Reshaping a nanobody against an HxlR-type helix-turn-helix protein

A site that mixes charged side chains, hydrophobic ones and exposed backbone poses a chemical problem: a binder has to cover the greasy parts without burying polar groups that have no partner. The HTH hxlR-type domain-containing protein from Bacteroidota offered such a site, spread over helices, strands and a proline-rich loop.

Target sequence: MKSTTPENTKEKTDCAVTFCMAQIGGKWKPIILFRISKGTNRFTGLLKEISGINRQMLSKQLKELEKSGILERKLFPEIPPRVEYSLTPFGKSLLSVIQSMNRWGIKHQTKKKTKSAQSTNQLPLFD

Starting nanobody: EVQLVESGGGVVQPGGSLRLSCAASGFTLSSYLNYWYRQAAGIERELIAAIGKDGLTRYVDSVKGRFTISRDNSENTMYLQMNSLRAEDTGLYYCATLVFEWDDRYTEYWGQGTLVTVSS

In silico complex, binder last:
Amino acid sequence: MKSTTPENTKEKTDCAVTFCMAQIGGKWKPIILFRISKGTNRFTGLLKEISGINRQMLSKQLKELEKSGILERKLFPEIPPRVEYSLTPFGKSLLSVIQSMNRWGIKHQTKKKTKSAQSTNQLPLFD
Amino acid sequence: EVQLVESGGGVVQPGGSLRLSCAASGFTLSSYLNYWYRQAAGIERELIAAIGKDGLTRYVDSVKGRFTISRDNSENTMYLQMNSLRAEDTGLYYCATLVFEWDDRYTEYWGQGTLVTVSS
């Protein structure tokens, strides 16, 4: 019988945060979604704006976001053809999550900067 | 085995009409973005019409209102209805299928072309 251990199956699918992480988990996907939500909708623009990401990684992340139904590619009949990325309705439903990440980051990044300025001479974080 | 075959070109007077066909084999046309291009003598190929996977269409300004791209998925064929033809529409007409990567690169698969001549 294929359902002899149903708890193991339920554990894999029960946590709703797990579902969210399957959609946007990782270093890059929330950052990409944030930039797209602010109007950067071209591959070259995203590559330029997102520090530390390389071409191959950005391409992989965009592919995954499209396959999960969060982004769609829009193709424009130009020479050369233009590709733009936009949020689907499902993708737009994630914006409040992304914005909460951004608000938290701003609040605590500013507090860290204030603390770092007070400890300017002996700050081990700045090697 | 992947082929695109254009047909329907010919000689027509200004103001006339032609309907071009592009029959695809070896792949499903509606799974990709499909284009009509044209090439006049001494000029680079130019995109004139596009049809997306969901059937949305785009046209360049020079043909908008005169040309209509369409696709018959049951026949795996796309069409270009050309009305109110002008001398400057003379050229070789190609259908193309574009396969895009996620980094704005694409591969183009072309037909052989069909000649349209608009002469008085």

Every structure and outcome here reflects how a prediction model saw the interface, and none was measured in a lab. Each candidate was made from, and compared with, the best design so far, called the template. Numbering is sequential along each chain and follows no antibody scheme.

The first candidate carried D103L in CDR3, and predicted affinity decreased. The aspartate had rested against the target's F43 and held its R55 through a salt bridge and a backbone hydrogen bond. Leucine could not be placed with confidence, so the lost charge pairing was a likely cause rather than a demonstrated one.

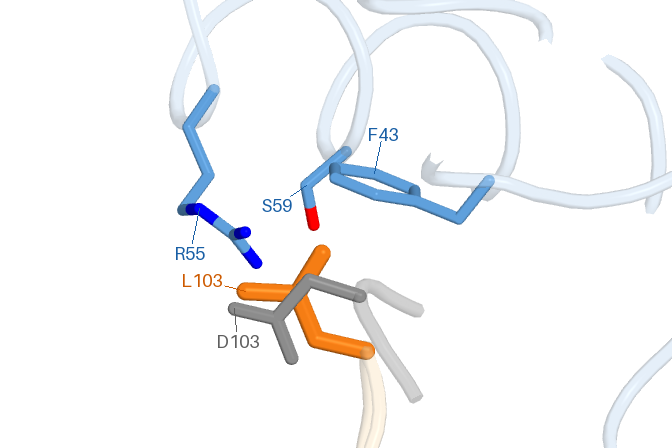
D103L beside target F43, R55 and S59, with the old side chain gray, the new one orange and target residues blue. Dashes in these pictures mark polar contacts in a single prediction; the text counts only contacts that most of the models share.

D103K, at the same position, also lowered predicted affinity. Lysine had no reliable modelled position, but a positive charge facing the target's R55 would be expected to turn attraction into repulsion.

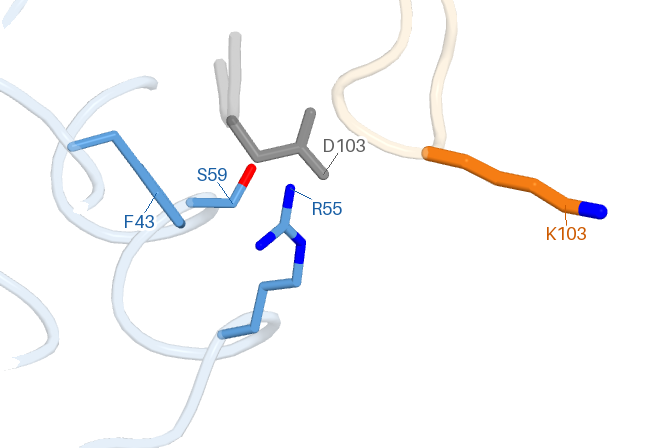
D103K laid onto the earlier design's pose, with target F43, R55 and S59.

With Y106L, further along CDR3, predicted affinity fell. Tyrosine had lain against the target's P81, whereas the leucine's placement was uncertain. Aromatic faces often pair well with proline rings, and a branched side chain may have been a poor substitute.

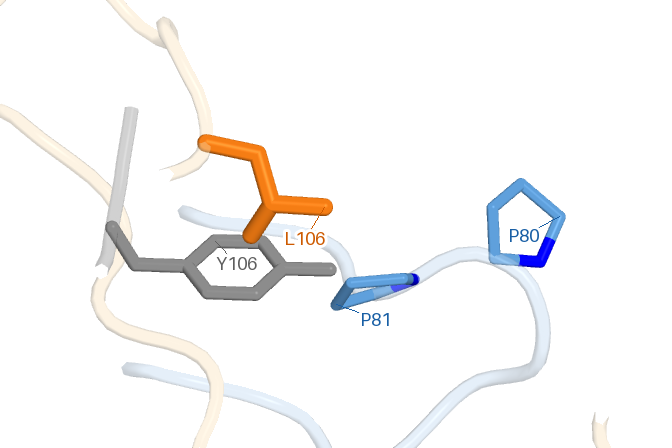
Y106L with target P80 and P81.

R58K in CDR2 decreased predicted affinity. Arginine had leaned on the target's P77, and the prediction left lysine's position unresolved. Keeping the positive charge was evidently not enough to preserve the fit.

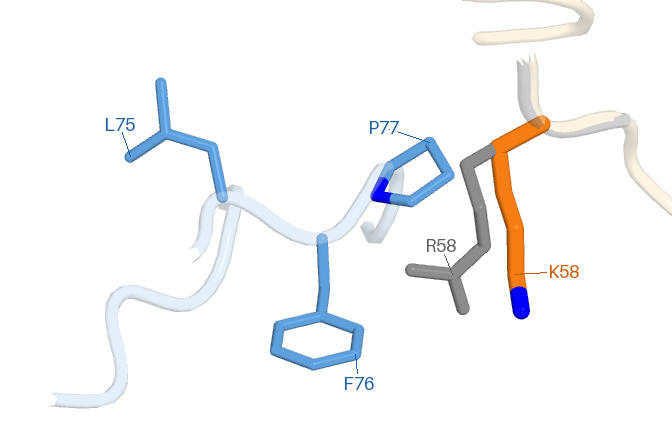
R58K laid onto the earlier design's pose, with target L75, F76 and P77.

The next candidate, R58N, brought a large increase in predicted affinity. Asparagine touched the target's E78 in place of P77, and the binder's Y35 gained contact with E78 too. A short, neutral side chain may have let this face of the nanobody settle against the loop better than either long, basic one. This candidate became the template.

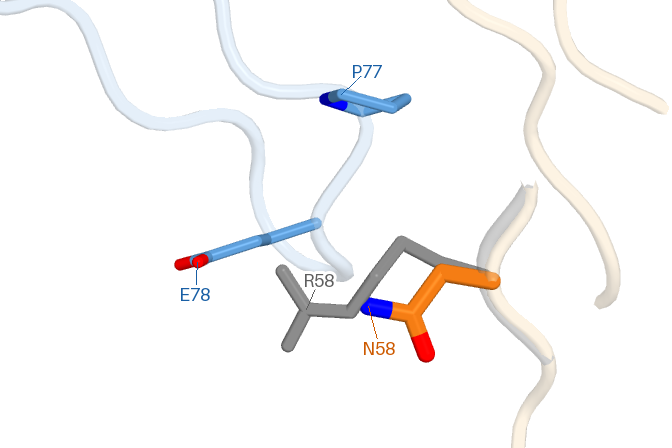
R58N with target P77 and E78, the old binder laid onto the new pose.

K53P, also in CDR2, increased predicted affinity. Lysine had only grazed the target's L75, while proline sat against it, plausibly because a compact nonpolar ring suited that hydrophobic spot. Elsewhere, the binder's N58 gained a hydrogen bond to the backbone of target P77, and its Y35 lost packing against P77, E78 and P81. The mutation was carried forward with R58N.

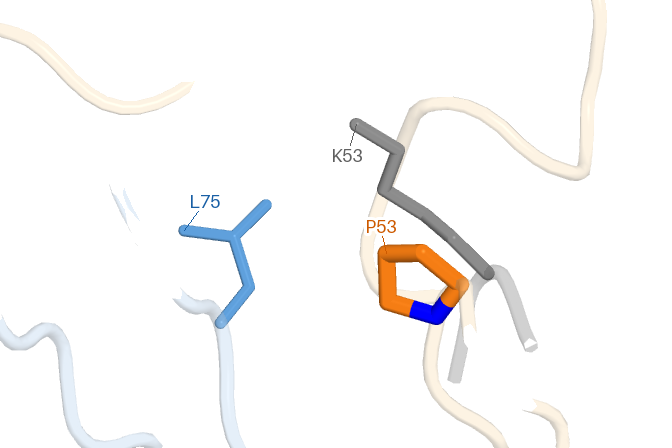
K53P with target L75.

Y35R in CDR1 raised predicted affinity. In the template, tyrosine had hydrogen-bonded to the backbone of target E78, whereas arginine merely brushed E78 and P81, so its own contacts did not explain the gain. The benefit may have been indirect, since the binder's L56, N58 and F100 gained packing against target F76, P77 and L75, respectively. Y35R joined the template.

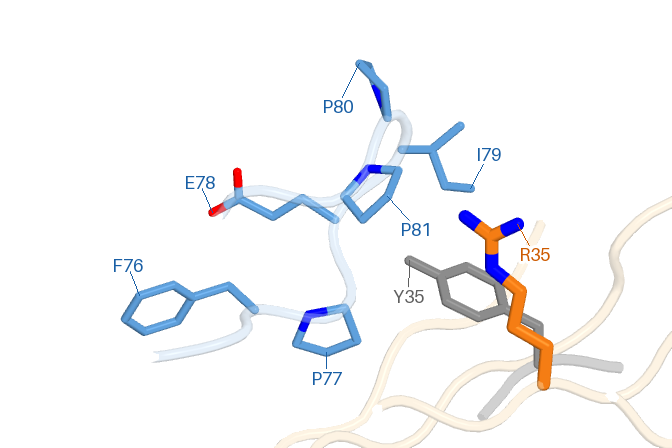
Y35R with target residues F76 through P81.

When F100Q was introduced in CDR3, predicted affinity dropped sharply. Glutamine kept the backbone hydrogen bond to target R73 and still touched L75 and V83, but no longer reached P81. A polar amide probably covered this hydrophobic patch far less well than the phenyl ring had. Similar contacts can hide very different chemistry.

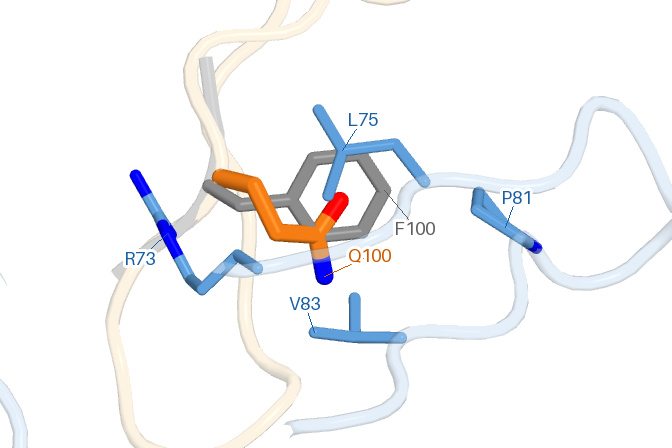
F100Q with target R73, L75, P81 and V83.

W102D, in the same loop, caused a large decrease in predicted affinity. Tryptophan had nestled among target S59, L62, K63, E66, R73 and Y85, with a hydrogen bond to E66 and a backbone hydrogen bond to Y85. Aspartate gave these up for contact with F43 and a salt bridge to R55.

The change spread along CDR3: the binder's F100 and E101 lost their backbone hydrogen bonds to target R73, and D103 lost its own to R55. The binder's D104 gained contact with target T44 and a salt bridge to R55, but the new charge pairs did not compensate. The large indole ring appeared to anchor the whole loop.

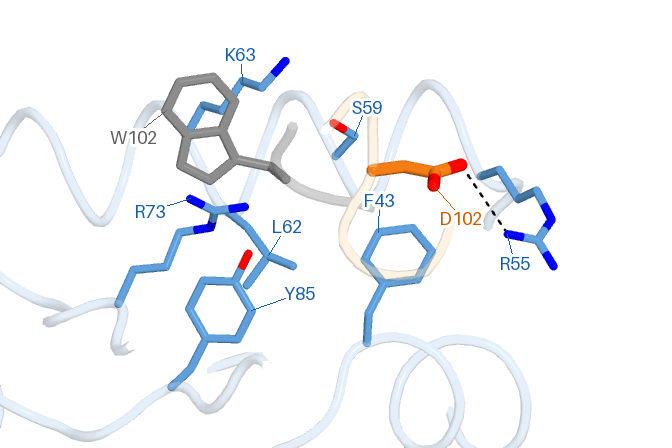
W102D with target F43, R55, S59, L62, K63, R73 and Y85.

T57V in CDR2 left predicted affinity about the same. Threonine and valine have similar shapes, and both only skimmed the target's P77, which suggested that the hydroxyl mattered little there. The template kept T57.

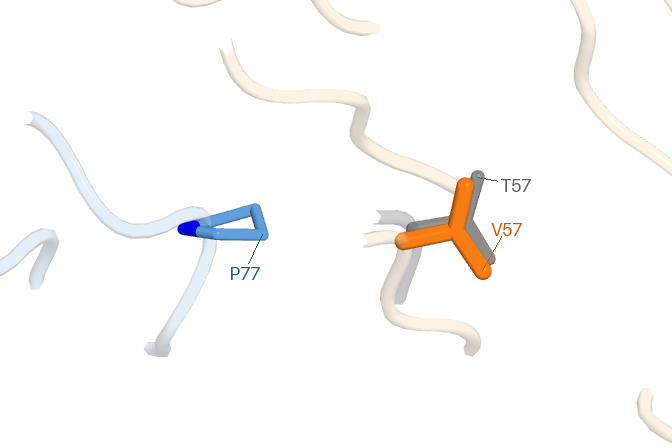
T57V with target P77.

Back in CDR3, D103T lowered predicted affinity steeply. Threonine still touched target F43 but lost both the salt bridge and the backbone hydrogen bond to R55, and the binder's W102 lost packing against target Y85. The neighbouring D104 picked up a salt bridge to R55 without rescuing the design. The exact placement of the acid therefore seemed to matter.

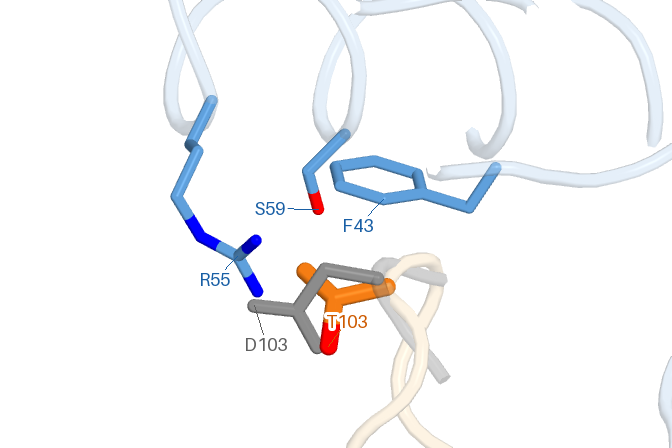
D103T with target F43, R55 and S59.

With L33M in CDR1, predicted affinity was essentially unchanged. Methionine kept leucine's contacts with target L75 and P77 and added F76 and P81. The cost of ordering a more flexible side chain may have offset the wider coverage. L33 stayed in the template.

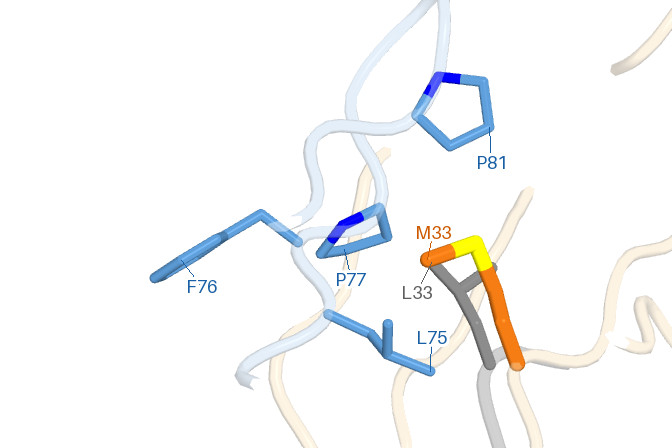
L33M with target L75, F76, P77 and P81.

D103K was then tried on the current template, and predicted affinity decreased greatly. Aspartate had been touching target F43 and pairing with R55, while lysine again found no dependable placement. Like the leucine and threonine results, this pointed to a need for negative charge opposite R55.

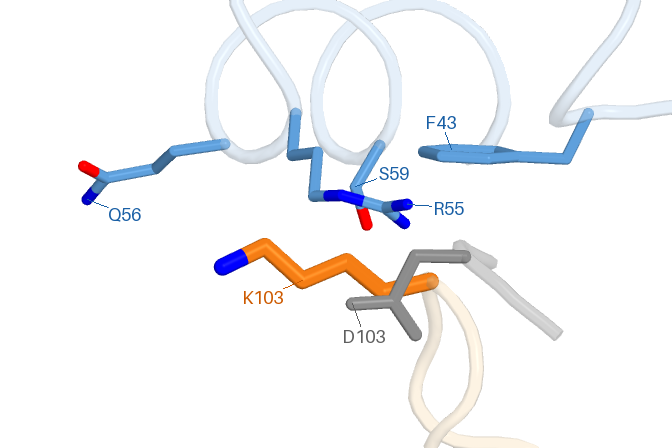
D103K with target F43, R55, Q56 and S59.

N58D in CDR2 reduced predicted affinity. Aspartate remained against target P77 but lost the hydrogen bond to its backbone. Asparagine's amide can donate a hydrogen to a backbone carbonyl and a carboxylate cannot, which probably explained the difference between these similarly sized residues. A negative charge near target E78 may have added to the cost.

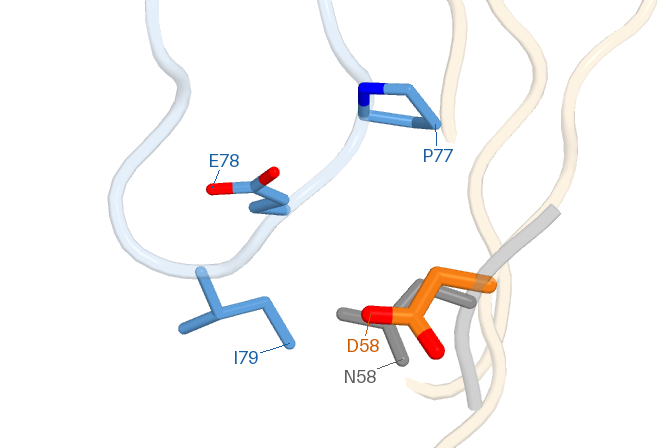
N58D with target P77, E78 and I79.

For P53M, also in CDR2, predicted affinity went down. Both residues lay against target L75, and the binder's L33 even gained contact with P81, so the contacts did not account for the loss. Proline's restricted backbone may have steadied CDR2 in a way that neither methionine nor lysine could.

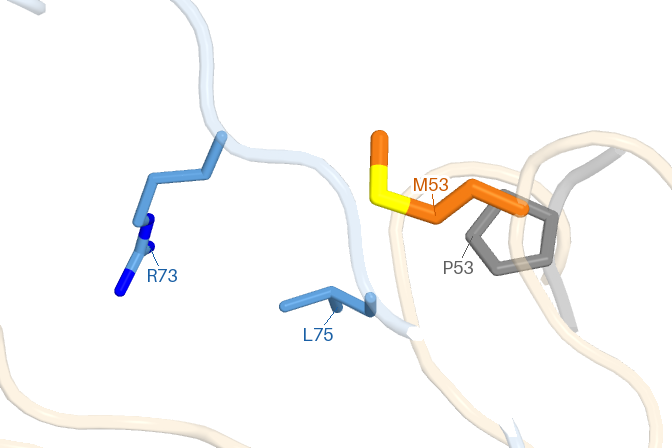
P53M with target R73 and L75.

L56D in CDR2 made no appreciable difference to predicted affinity. Leucine had touched target F76 and P77, and aspartate kept only P77. The F76 contact apparently contributed little, and the template retained L56.

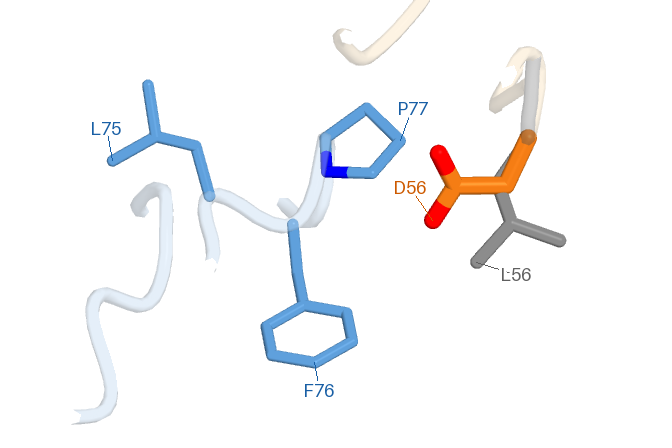
L56D with target L75, F76 and P77.

The best design overall was Y35R+K53P+R58N. Its interface was modelled with confidence, and its predicted affinity was far higher than that of the starting nanobody.

Final sequence: EVQLVESGGGVVQPGGSLRLSCAASGFTLSSYLNRWYRQAAGIERELIAAIGPDGLTNYVDSVKGRFTISRDNSENTMYLQMNSLRAEDTGLYYCATLVFEWDDRYTEYWGQGTLVTVSS

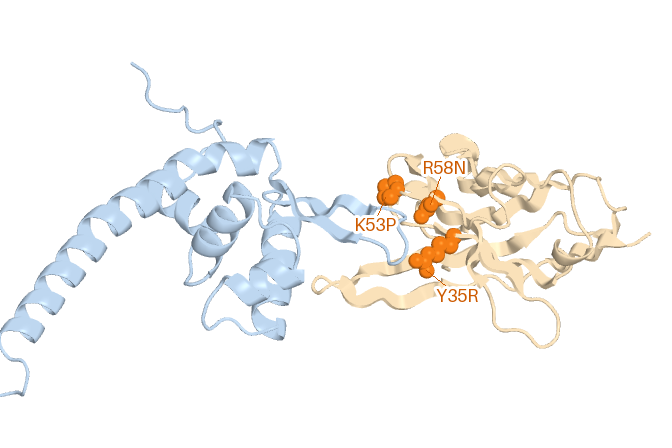
The whole final complex, with the target pale blue, the binder pale orange and the side chains changed by Y35R+K53P+R58N as orange spheres.

Against this target, the predictions favored an interface carried by CDR3. That meant a tryptophan at 102 among the target's helix and strand residues, a phenylalanine at 100 over target L75, P81 and V83, an aspartate at 103 facing R55, and a tyrosine at 106 against P81. Backbone hydrogen bonds from binder positions 100 and 101 to target R73 completed the arrangement.

Along the target's strand and proline-rich loop, they favored a rigid proline at binder position 53 and a short, neutral hydrogen-bond donor at 58. Arginine was preferred to tyrosine at 35, perhaps indirectly, while 33, 56 and 57 tolerated the substitutions tried. The changes to avoid were replacing the CDR3 aromatics at 100, 102 or 106, removing the acid at 103, putting a long flexible side chain at 53, and placing a charge of either sign at 58.